# Mutating a nanobody against a phosphate-binding protein

A methionine sits in a loop beside a leucine-rich strand near the end of the target, a phosphate ABC transporter substrate-binding protein from Pseudomonadota. A nanobody was modelled against this patch. All structures and changes in binding came from computation, not from measurement.

Target sequence: MATIASAGSIAVITGADGKGVGVSKDEIANIYLGNSSTYGNDITANPVDHSTGSATRKKFLKAVIGKSEQDFARHWSTRRFSGRGNPPKQLSGDSAVKRWVAENPDAIGYIDGKSMDKTVKLLLIIP

Starting nanobody: EVQLVESGGGLVQAGGSLRLSCVASGIILSENALAWYRQPPGNERDWVATIFGSIITYADSVKGRFTVSRDNAKNTLYLQMNSLEPEDTATYYCWDYNSGIWGQGTLVTVSS

Folding the sequences together gives this model.
């Protein structure tokens, strides 16, 4: 049994046909904070999020961005009020995130590691 | 500290084969998700293959020609490349999804 499939890990994913490449945790944080709209040099990255209150979301925000859900909401409230973008679209559950990224090649999302399968392409594992 | 060191690249004629190695230190390969990527000269890095637990996936352009395997005793990931074509010319990189570390790469040149 691989450690990457254990409960508590998070898989950062994109569509199987997407151009996304392996990215660092800091690059992912910048995408979700609205500081960047691309992986690396030129590959478009459109982030999707989980619903507020989900355990997967709380772990992702803490481990990747270093923020609580409240702090993340405050970050985006400030940016949205200043006309500097909108927070990532929220989807309900790992299945919805997987379908979205499979259907939207520029999308980046995250799921519980045990939900990983062949319909999506892996970019990073958050233990 | 995590290190990934690729080797096995070189010059090969079209139709030929090469086996690339990625030797890891600082991680246990059987516990991590890993990938092969490649960067053709003057181009962006392209995904080649991933191994994630029991899941192994390949880019469409290499399916049926390339095979990923690993040797846990040697802590080494392999990429067996058969039926090579000039478009396979690239620097090949190993990537560790868990640490976010790239290897330094090994150059493969396929001549026509």
């Amino acid at each position: 049994m691989a450690t990457i499939a254990s409960a508590g890990s998070i898989a950062v994913i994109t569509g199987a046909d997407g151009k996304g490449v392996g990215v660092s945790k800091d690059e992912i944080a910048n995408i979700y904070l609205g500081n960047s709209s691309t992986y690396g040099n030129d590959i478009t990255a459109n982030p999707v999020d989980h619903s507020t209150g989900s355990a997967t979301r709380k772990k992702f925000l803490k481990a990747v961005i270093g923020k609580s859900e409240q702090d993340f909401a405050r970050h985006w409230s400030t940016r949205r009020f200043s006309g500097r973008g909108n927070p990532p679209k929220q989807l309900s559950g790992d299945s919805a995130v997987k379908r979205w990224v499979a259907e939207n090649p520029d999308a980046i999302g995250y799921i519980d590691g045990k939900s990983m399968d062949k319909t999506v392409k892996l970019l990073l594992i958050i233990p | 500290e995590v290190q990934l060191v690729e080797s096995g690249g070189g010059l090969v004629q079209a139709g030929g084969s090469l086996r690339l190695s990625c030797v890891a230190s600082g991680i246990i390969l059987s516990e991590n998700a890993l990938a092969w990527y490649r960067q053709p000269p003057g181009n962006e890095r392209d995904w080649v293959a991933t191994i994630f637990g029991s899941i192994i996936t390949y880019a469409d352009s290499v399916k049926g020609r390339f095979t990923v395997s690993r040797d846990n005793a040697k802590n080494t990931l392999y990429l067996q490349m058969n039926s090579l074509e000039p478009e396979d010319t690239a620097t090949y990189y190993c990537w560790d999804y868990n640490s976010g570390i790239w290897g330094q790469g090994t150059l493969v040149t396929v001549s026509s």

Numbering runs sequentially along each chain, without an antibody scheme. Every mutation was made in the nanobody, on the best design so far, called the template.

## Round 1: valine in place of Leu29, arginine in place of Thr57

Leu29 in CDR1 had no steady contact, while Thr57 in CDR2 rested against target Lys118. Affinity was predicted to fall sharply, and no reliable pose emerged. Arginine may have been repelled by the target's nearby lysines, though the valine's effect could not be separated.

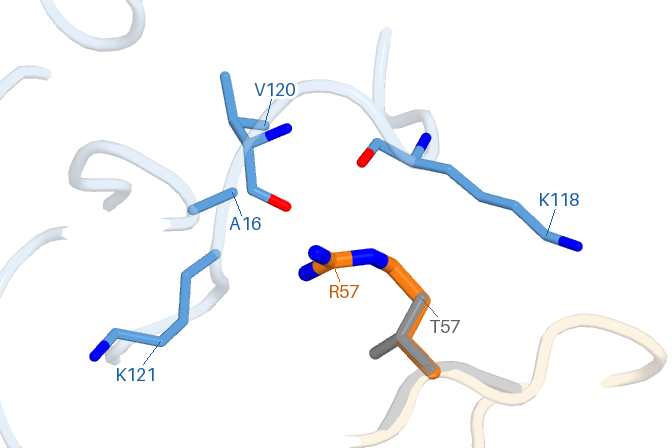
Arginine in place of Thr57, overlaid on the template's pose near Lys118 and Lys121, with the old side chain gray, the new orange and target residues blue. Here and below, any dashes link polar atoms that lie close in one sampled model; the discussion ignores those that don't recur across predictions.

## Round 2: isoleucine in place of Leu29, lysine in place of Ile56

Leu29 lay outside the interface, and Ile56 in CDR2 only grazed target Lys118. These mutations yielded a looser predicted binder with an uncertain placement. Such sparse contacts did not explain the loss.

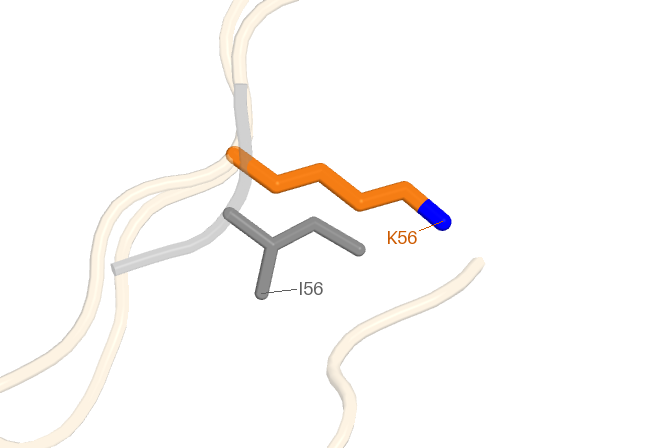
Lysine in place of Ile56, with no target residue close enough to draw.

## Round 3: leucine in place of both Phe52 and Tyr97

Phe52 in CDR2 nestled among target Ile4, Met116, Leu122 and Ile125. Tyr97 in CDR3 lay along target Leu122, Leu123 and Leu124, hydrogen-bonding to the backbone of Leu122 and, through its own backbone, to that of Ile125. The computed result was a large loss, without a dependable pose. Shrinking both central side chains may have removed more packing than this template could spare.

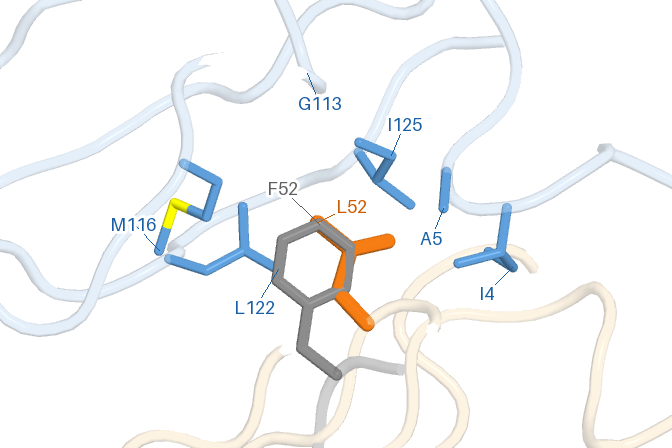
Leucine in place of Phe52, beside target Ile4, Met116, Leu122 and Ile125.

## Round 4: tyrosine in place of Glu31, tryptophan in place of Asn98

Glu31 in CDR1 brushed target Ile4, and Asn98 in CDR3 leaned on target Ile125. Carrying both mutations, the nanobody formed a weaker predicted interaction and could not be placed reliably. Either large ring might have crowded this edge of the site.

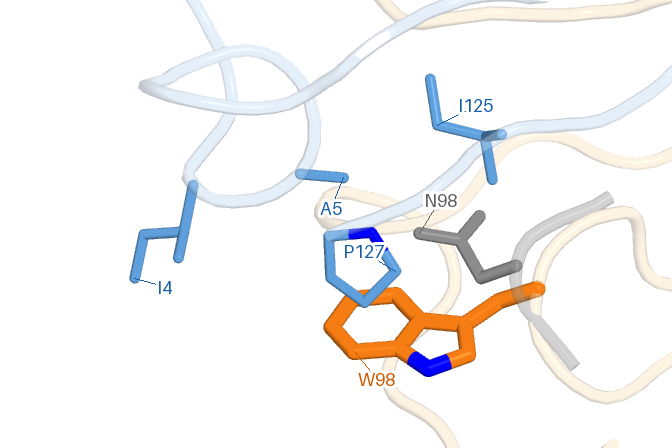
Tryptophan in place of Asn98, near target Ile4, Ile125 and Pro127.

## Round 5: methionine in place of Phe52, valine in place of Gly100

Phe52 filled the hydrophobic patch around target Met116, while Gly100 in CDR3 skimmed target Leu124. Set against the template, the variant was a much weaker predicted binder, with no settled pose. Flexible methionine may have packed less well, or branched valine may have strained the loop.

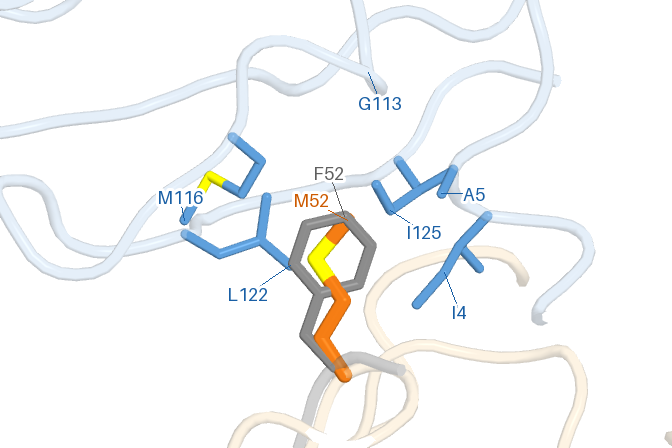
Methionine in place of Phe52, overlaid on the template's pose near target Ile4, Met116 and Leu122.

## Round 6: tryptophan in place of Phe52, aspartate in place of Tyr97

Both original rings touched target Leu122. With these mutations, affinity was expected to drop steeply, and the model found no convincing arrangement. Burying aspartate's charge against leucines was probably costly, and tryptophan may have been too bulky.

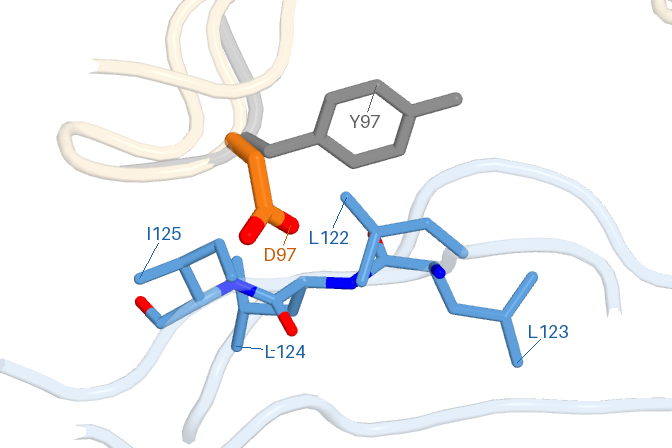
Aspartate in place of Tyr97, overlaid on the template's pose along target Leu122 to Ile125.

## Round 7: valine in place of both Trp95 and Asn98

Trp95 in CDR3 covered target Gly22 and Val23, and Asn98 met target Ile125. The pair yielded a looser predicted binder whose position was unresolved. Valine probably could not replace tryptophan's broad surface, although neither mutation was tried alone.

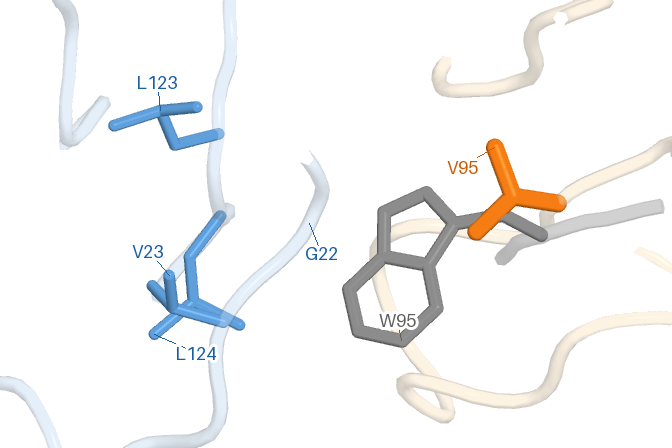
Valine in place of Trp95, near target Gly22, Val23 and Leu123.

## Round 8: valine in place of Phe52, leucine in place of Asn98

Phe52 and Asn98 both contacted target Ile125. Modelled binding showed a large loss relative to the template, again without a trustworthy pose. Valine may have been too short to reach across the hydrophobic patch; the leucine's share was unknown.

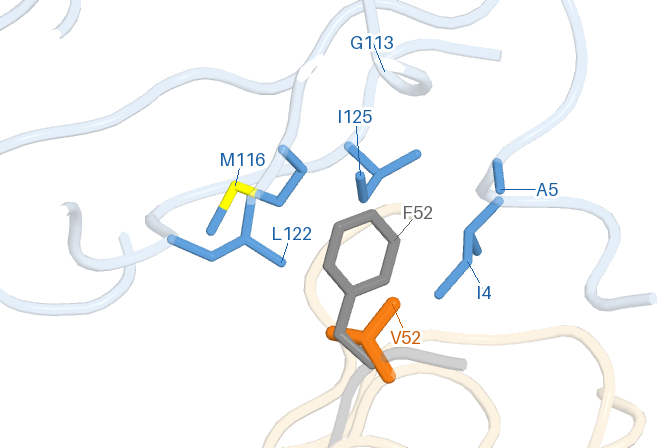
Valine in place of Phe52, overlaid on the template's pose near target Ile4, Met116 and Ile125.

## Round 9: serine in place of Asn32

Asn32 in CDR1 made only glancing contact with target Ile4. Carrying serine, the nanobody formed a stronger predicted interaction and became the template.

Serine touched Ile4 just as lightly, but contacts shifted elsewhere. Binder Ile55 reached target Met116, and binder Asn98 traded packing against target Ile125 for a hydrogen bond to its backbone and contact with target Pro127. Binder Trp95 and Trp102 lost target Val23 and Gly22, respectively. The benefit seemed indirect, perhaps because a smaller side chain let the loops settle differently.

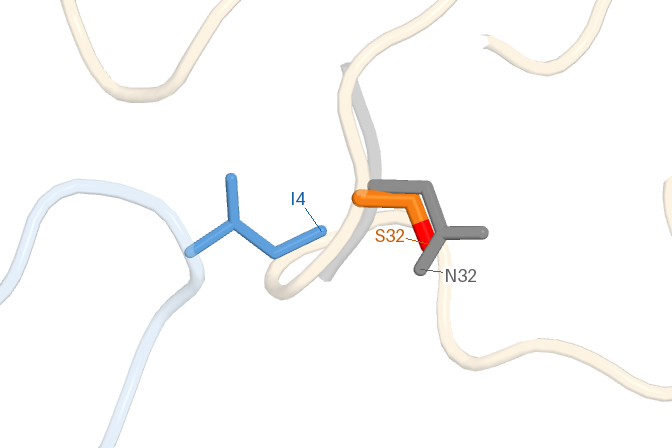
Serine in place of Asn32, near target Ile4.

## Round 10: histidine in place of Tyr97

Tyr97 still lay along target Leu122 to Leu124, its backbone paired with that of target Ile125. Set against the new template, the variant was a far weaker predicted binder and had no reliable pose. This single mutation suggested that a small polar ring suited the leucine-rich strand poorly.

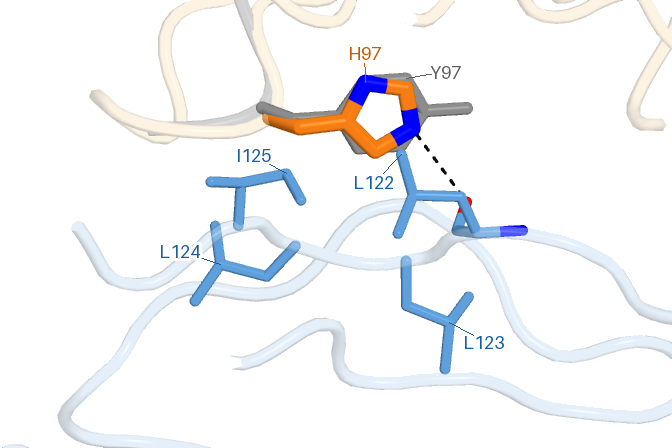
Histidine in place of Tyr97, beside target Leu122 to Ile125.

## Round 11: phenylalanine in place of Thr57, isoleucine in place of Asn98

Thr57 touched target Lys118, while Asn98 hydrogen-bonded to the backbone of target Ile125 and met Pro127. With both mutations, affinity was predicted to increase, and both were carried forward.

Phe57 spread across target Met116, Asp117 and Lys118, while binder Ile55 lost Met116 and Asp117. Ile98 gave up the hydrogen bond but packed against target Ile125 and Pro127, and binder Trp95 and Trp102 recovered their lost contacts. Added nonpolar surface probably helped, though neither mutation could be credited alone.

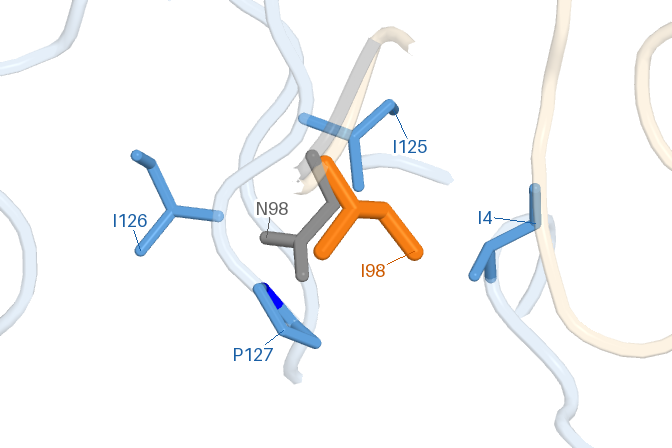
Isoleucine in place of Asn98, near target Ile4, Ile125 and Pro127.

## Round 12: asparagine in place of both Ala33 and Tyr97

Ala33 in CDR1 grazed target Ile4 and Ile125, and Tyr97 now covered target Leu122 through Ile125. The mutations yielded a much looser predicted binder with no dependable placement. Both put polar amides against hydrocarbon, where shedding water probably brought little in return.

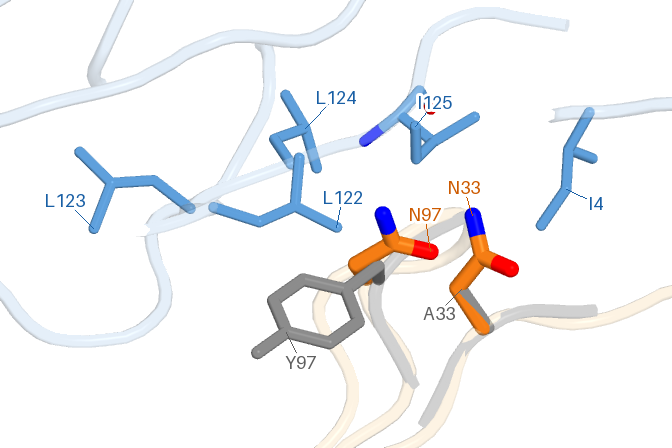
Asparagine in place of Ala33 and Tyr97, overlaid on the template's pose near target Ile4 and Leu122 to Ile125.

## Round 13: arginine in place of Phe52, phenylalanine in place of Tyr97

Phe52 now touched target Ala5 as well as Ile4, Met116, Leu122 and Ile125, and Tyr97 lined the strand. Computed binding fell far below the template's, leaving the pose uncertain. A charge in the hydrophobic patch seemed a likelier cause than the loss of tyrosine's hydroxyl.

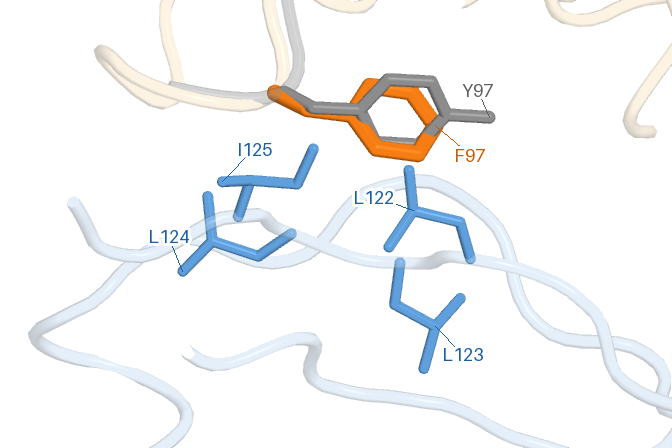
Phenylalanine in place of Tyr97, beside target Leu122 to Ile125.

## Round 14: leucine in place of Phe52, isoleucine in place of Tyr97

The two rings shared target Leu122 and Ile125. Carrying the smaller side chains, the nanobody formed a far weaker predicted interaction, without a credible pose. Both replacements were hydrophobic, so lost bulk or isoleucine's branching next to the backbone may have mattered.

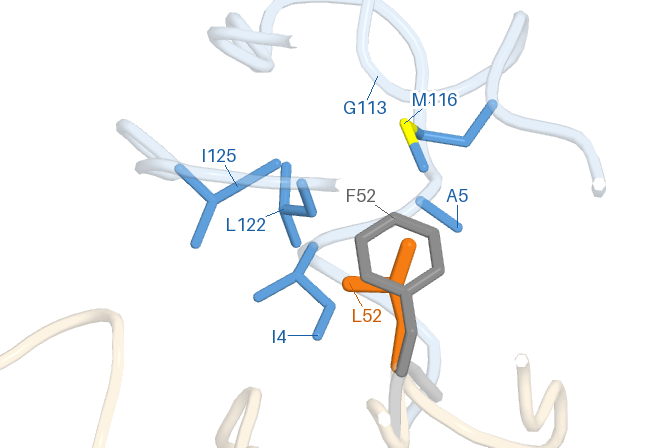
Leucine in place of Phe52, among target Ile4, Ala5, Met116, Leu122 and Ile125.

## Round 15: leucine in place of Phe52, tyrosine in place of Phe57

Phe52 occupied the hydrophobic patch, and Phe57 spanned target Met116 to Lys118. Set against the template, this variant was a stronger predicted binder and replaced it.

Leu52 kept only target Ile4 and Tyr57 only target Lys118, while binder Trp95 gained a hydrogen bond to the backbone of target Leu123. That bond may have helped, but the thinner packing left the gain largely unexplained. Leucine was evidently acceptable at position 52, suggesting that the previous round's loss involved Ile97.

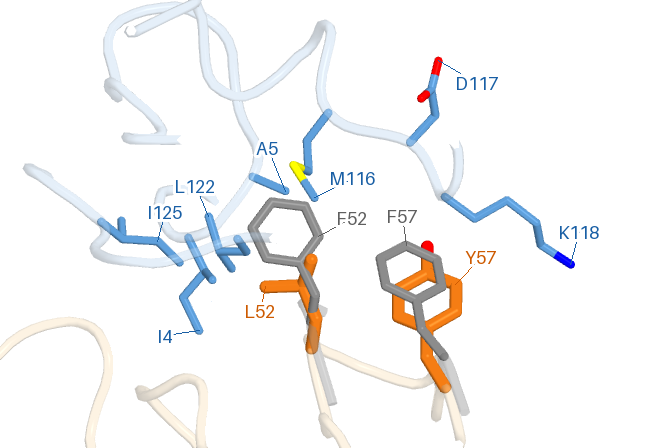
Leucine in place of Phe52 and tyrosine in place of Phe57, near target Ile4, Met116 and Lys118.

## Round 16: leucine in place of Tyr97, alanine in place of Gly100

Tyr97 covered target Leu122 through Ile125, and Gly100 lightly touched target Ser24 and Leu124. With these mutations, affinity was expected to rise, and both were kept.

Leu97 lost packing against Ile125 but retained the three leucines and the backbone pairing. Ala100 rested against target Ser24. Binder Leu52 and Tyr57 regained target Met116, and binder Trp47 met target Lys121, suggesting a snugger fit. The same leucines at 52 and 97 had accompanied a large predicted loss in round 3, so their effect apparently depended on the other mutations present.

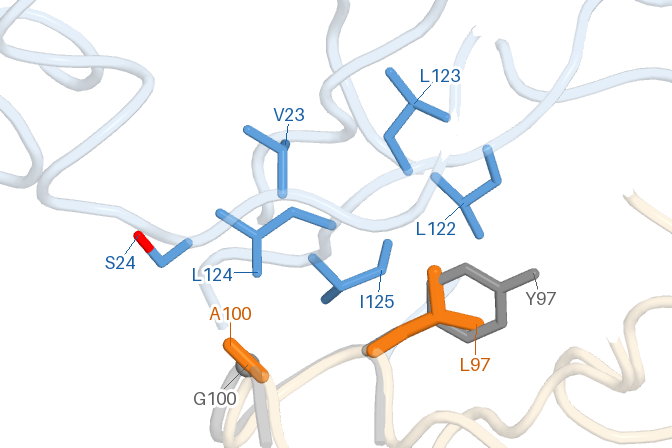
Leucine in place of Tyr97 and alanine in place of Gly100, near target Ser24 and Leu122 to Ile125.

## The final design

The best design came from round 16 and carried Ser32, Leu52, Tyr57, Leu97, Ile98 and Ala100. It was predicted to bind far better than the starting nanobody, with a confidently modelled interface.

Final sequence: EVQLVESGGGLVQAGGSLRLSCVASGIILSESALAWYRQPPGNERDWVATILGSIIYYADSVKGRFTVSRDNAKNTLYLQMNSLEPEDTATYYCWDLISAIWGQGTLVTVSS

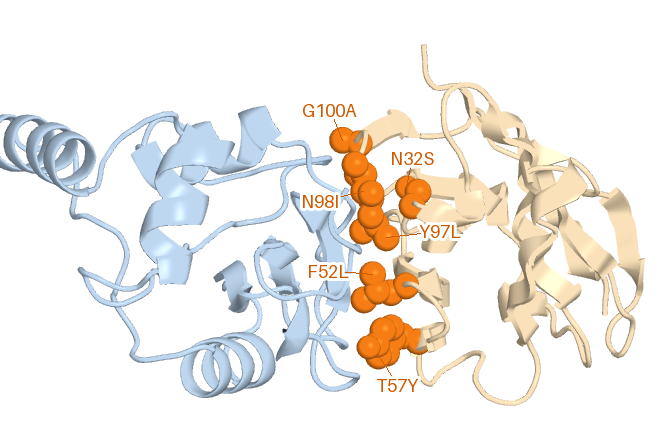
The final complex, with the target pale blue, the nanobody pale orange and the mutated side chains as orange spheres.

## What this target wants from a binder

The predictions favored nonpolar packing around a backbone pairing with the target's strand. Binder position 97 supplied that pairing at target Ile125 and covered Leu122 to Leu124, with tyrosine or, in the final setting, leucine. Position 52 suited phenylalanine or leucine against target Ile4, Ala5, Met116 and Leu122. The favored designs also had an aromatic ring at 57 over target Met116 to Lys118, isoleucine at 98 against target Ile125 and Pro127, and small residues at 32 and 100.

Binder Trp95 and the framework residues Tyr37 and Trp102 held the target's Val21 to Val23 loop, with Tyr37 hydrogen-bonding to the Gly22 backbone and Trp95 to that of Leu123. Binder Trp47 rested on target Lys121. Binder Asp60 remained close to target Asp17, a possible repulsion that went untested.

The predictions argued against small polar or charged side chains at 97, arginine at 52 or 57, and shrinking Trp95, although only histidine at 97 was tested alone. They also favored judging mutations in context, since a pair that fared badly on one template ended up in the best design.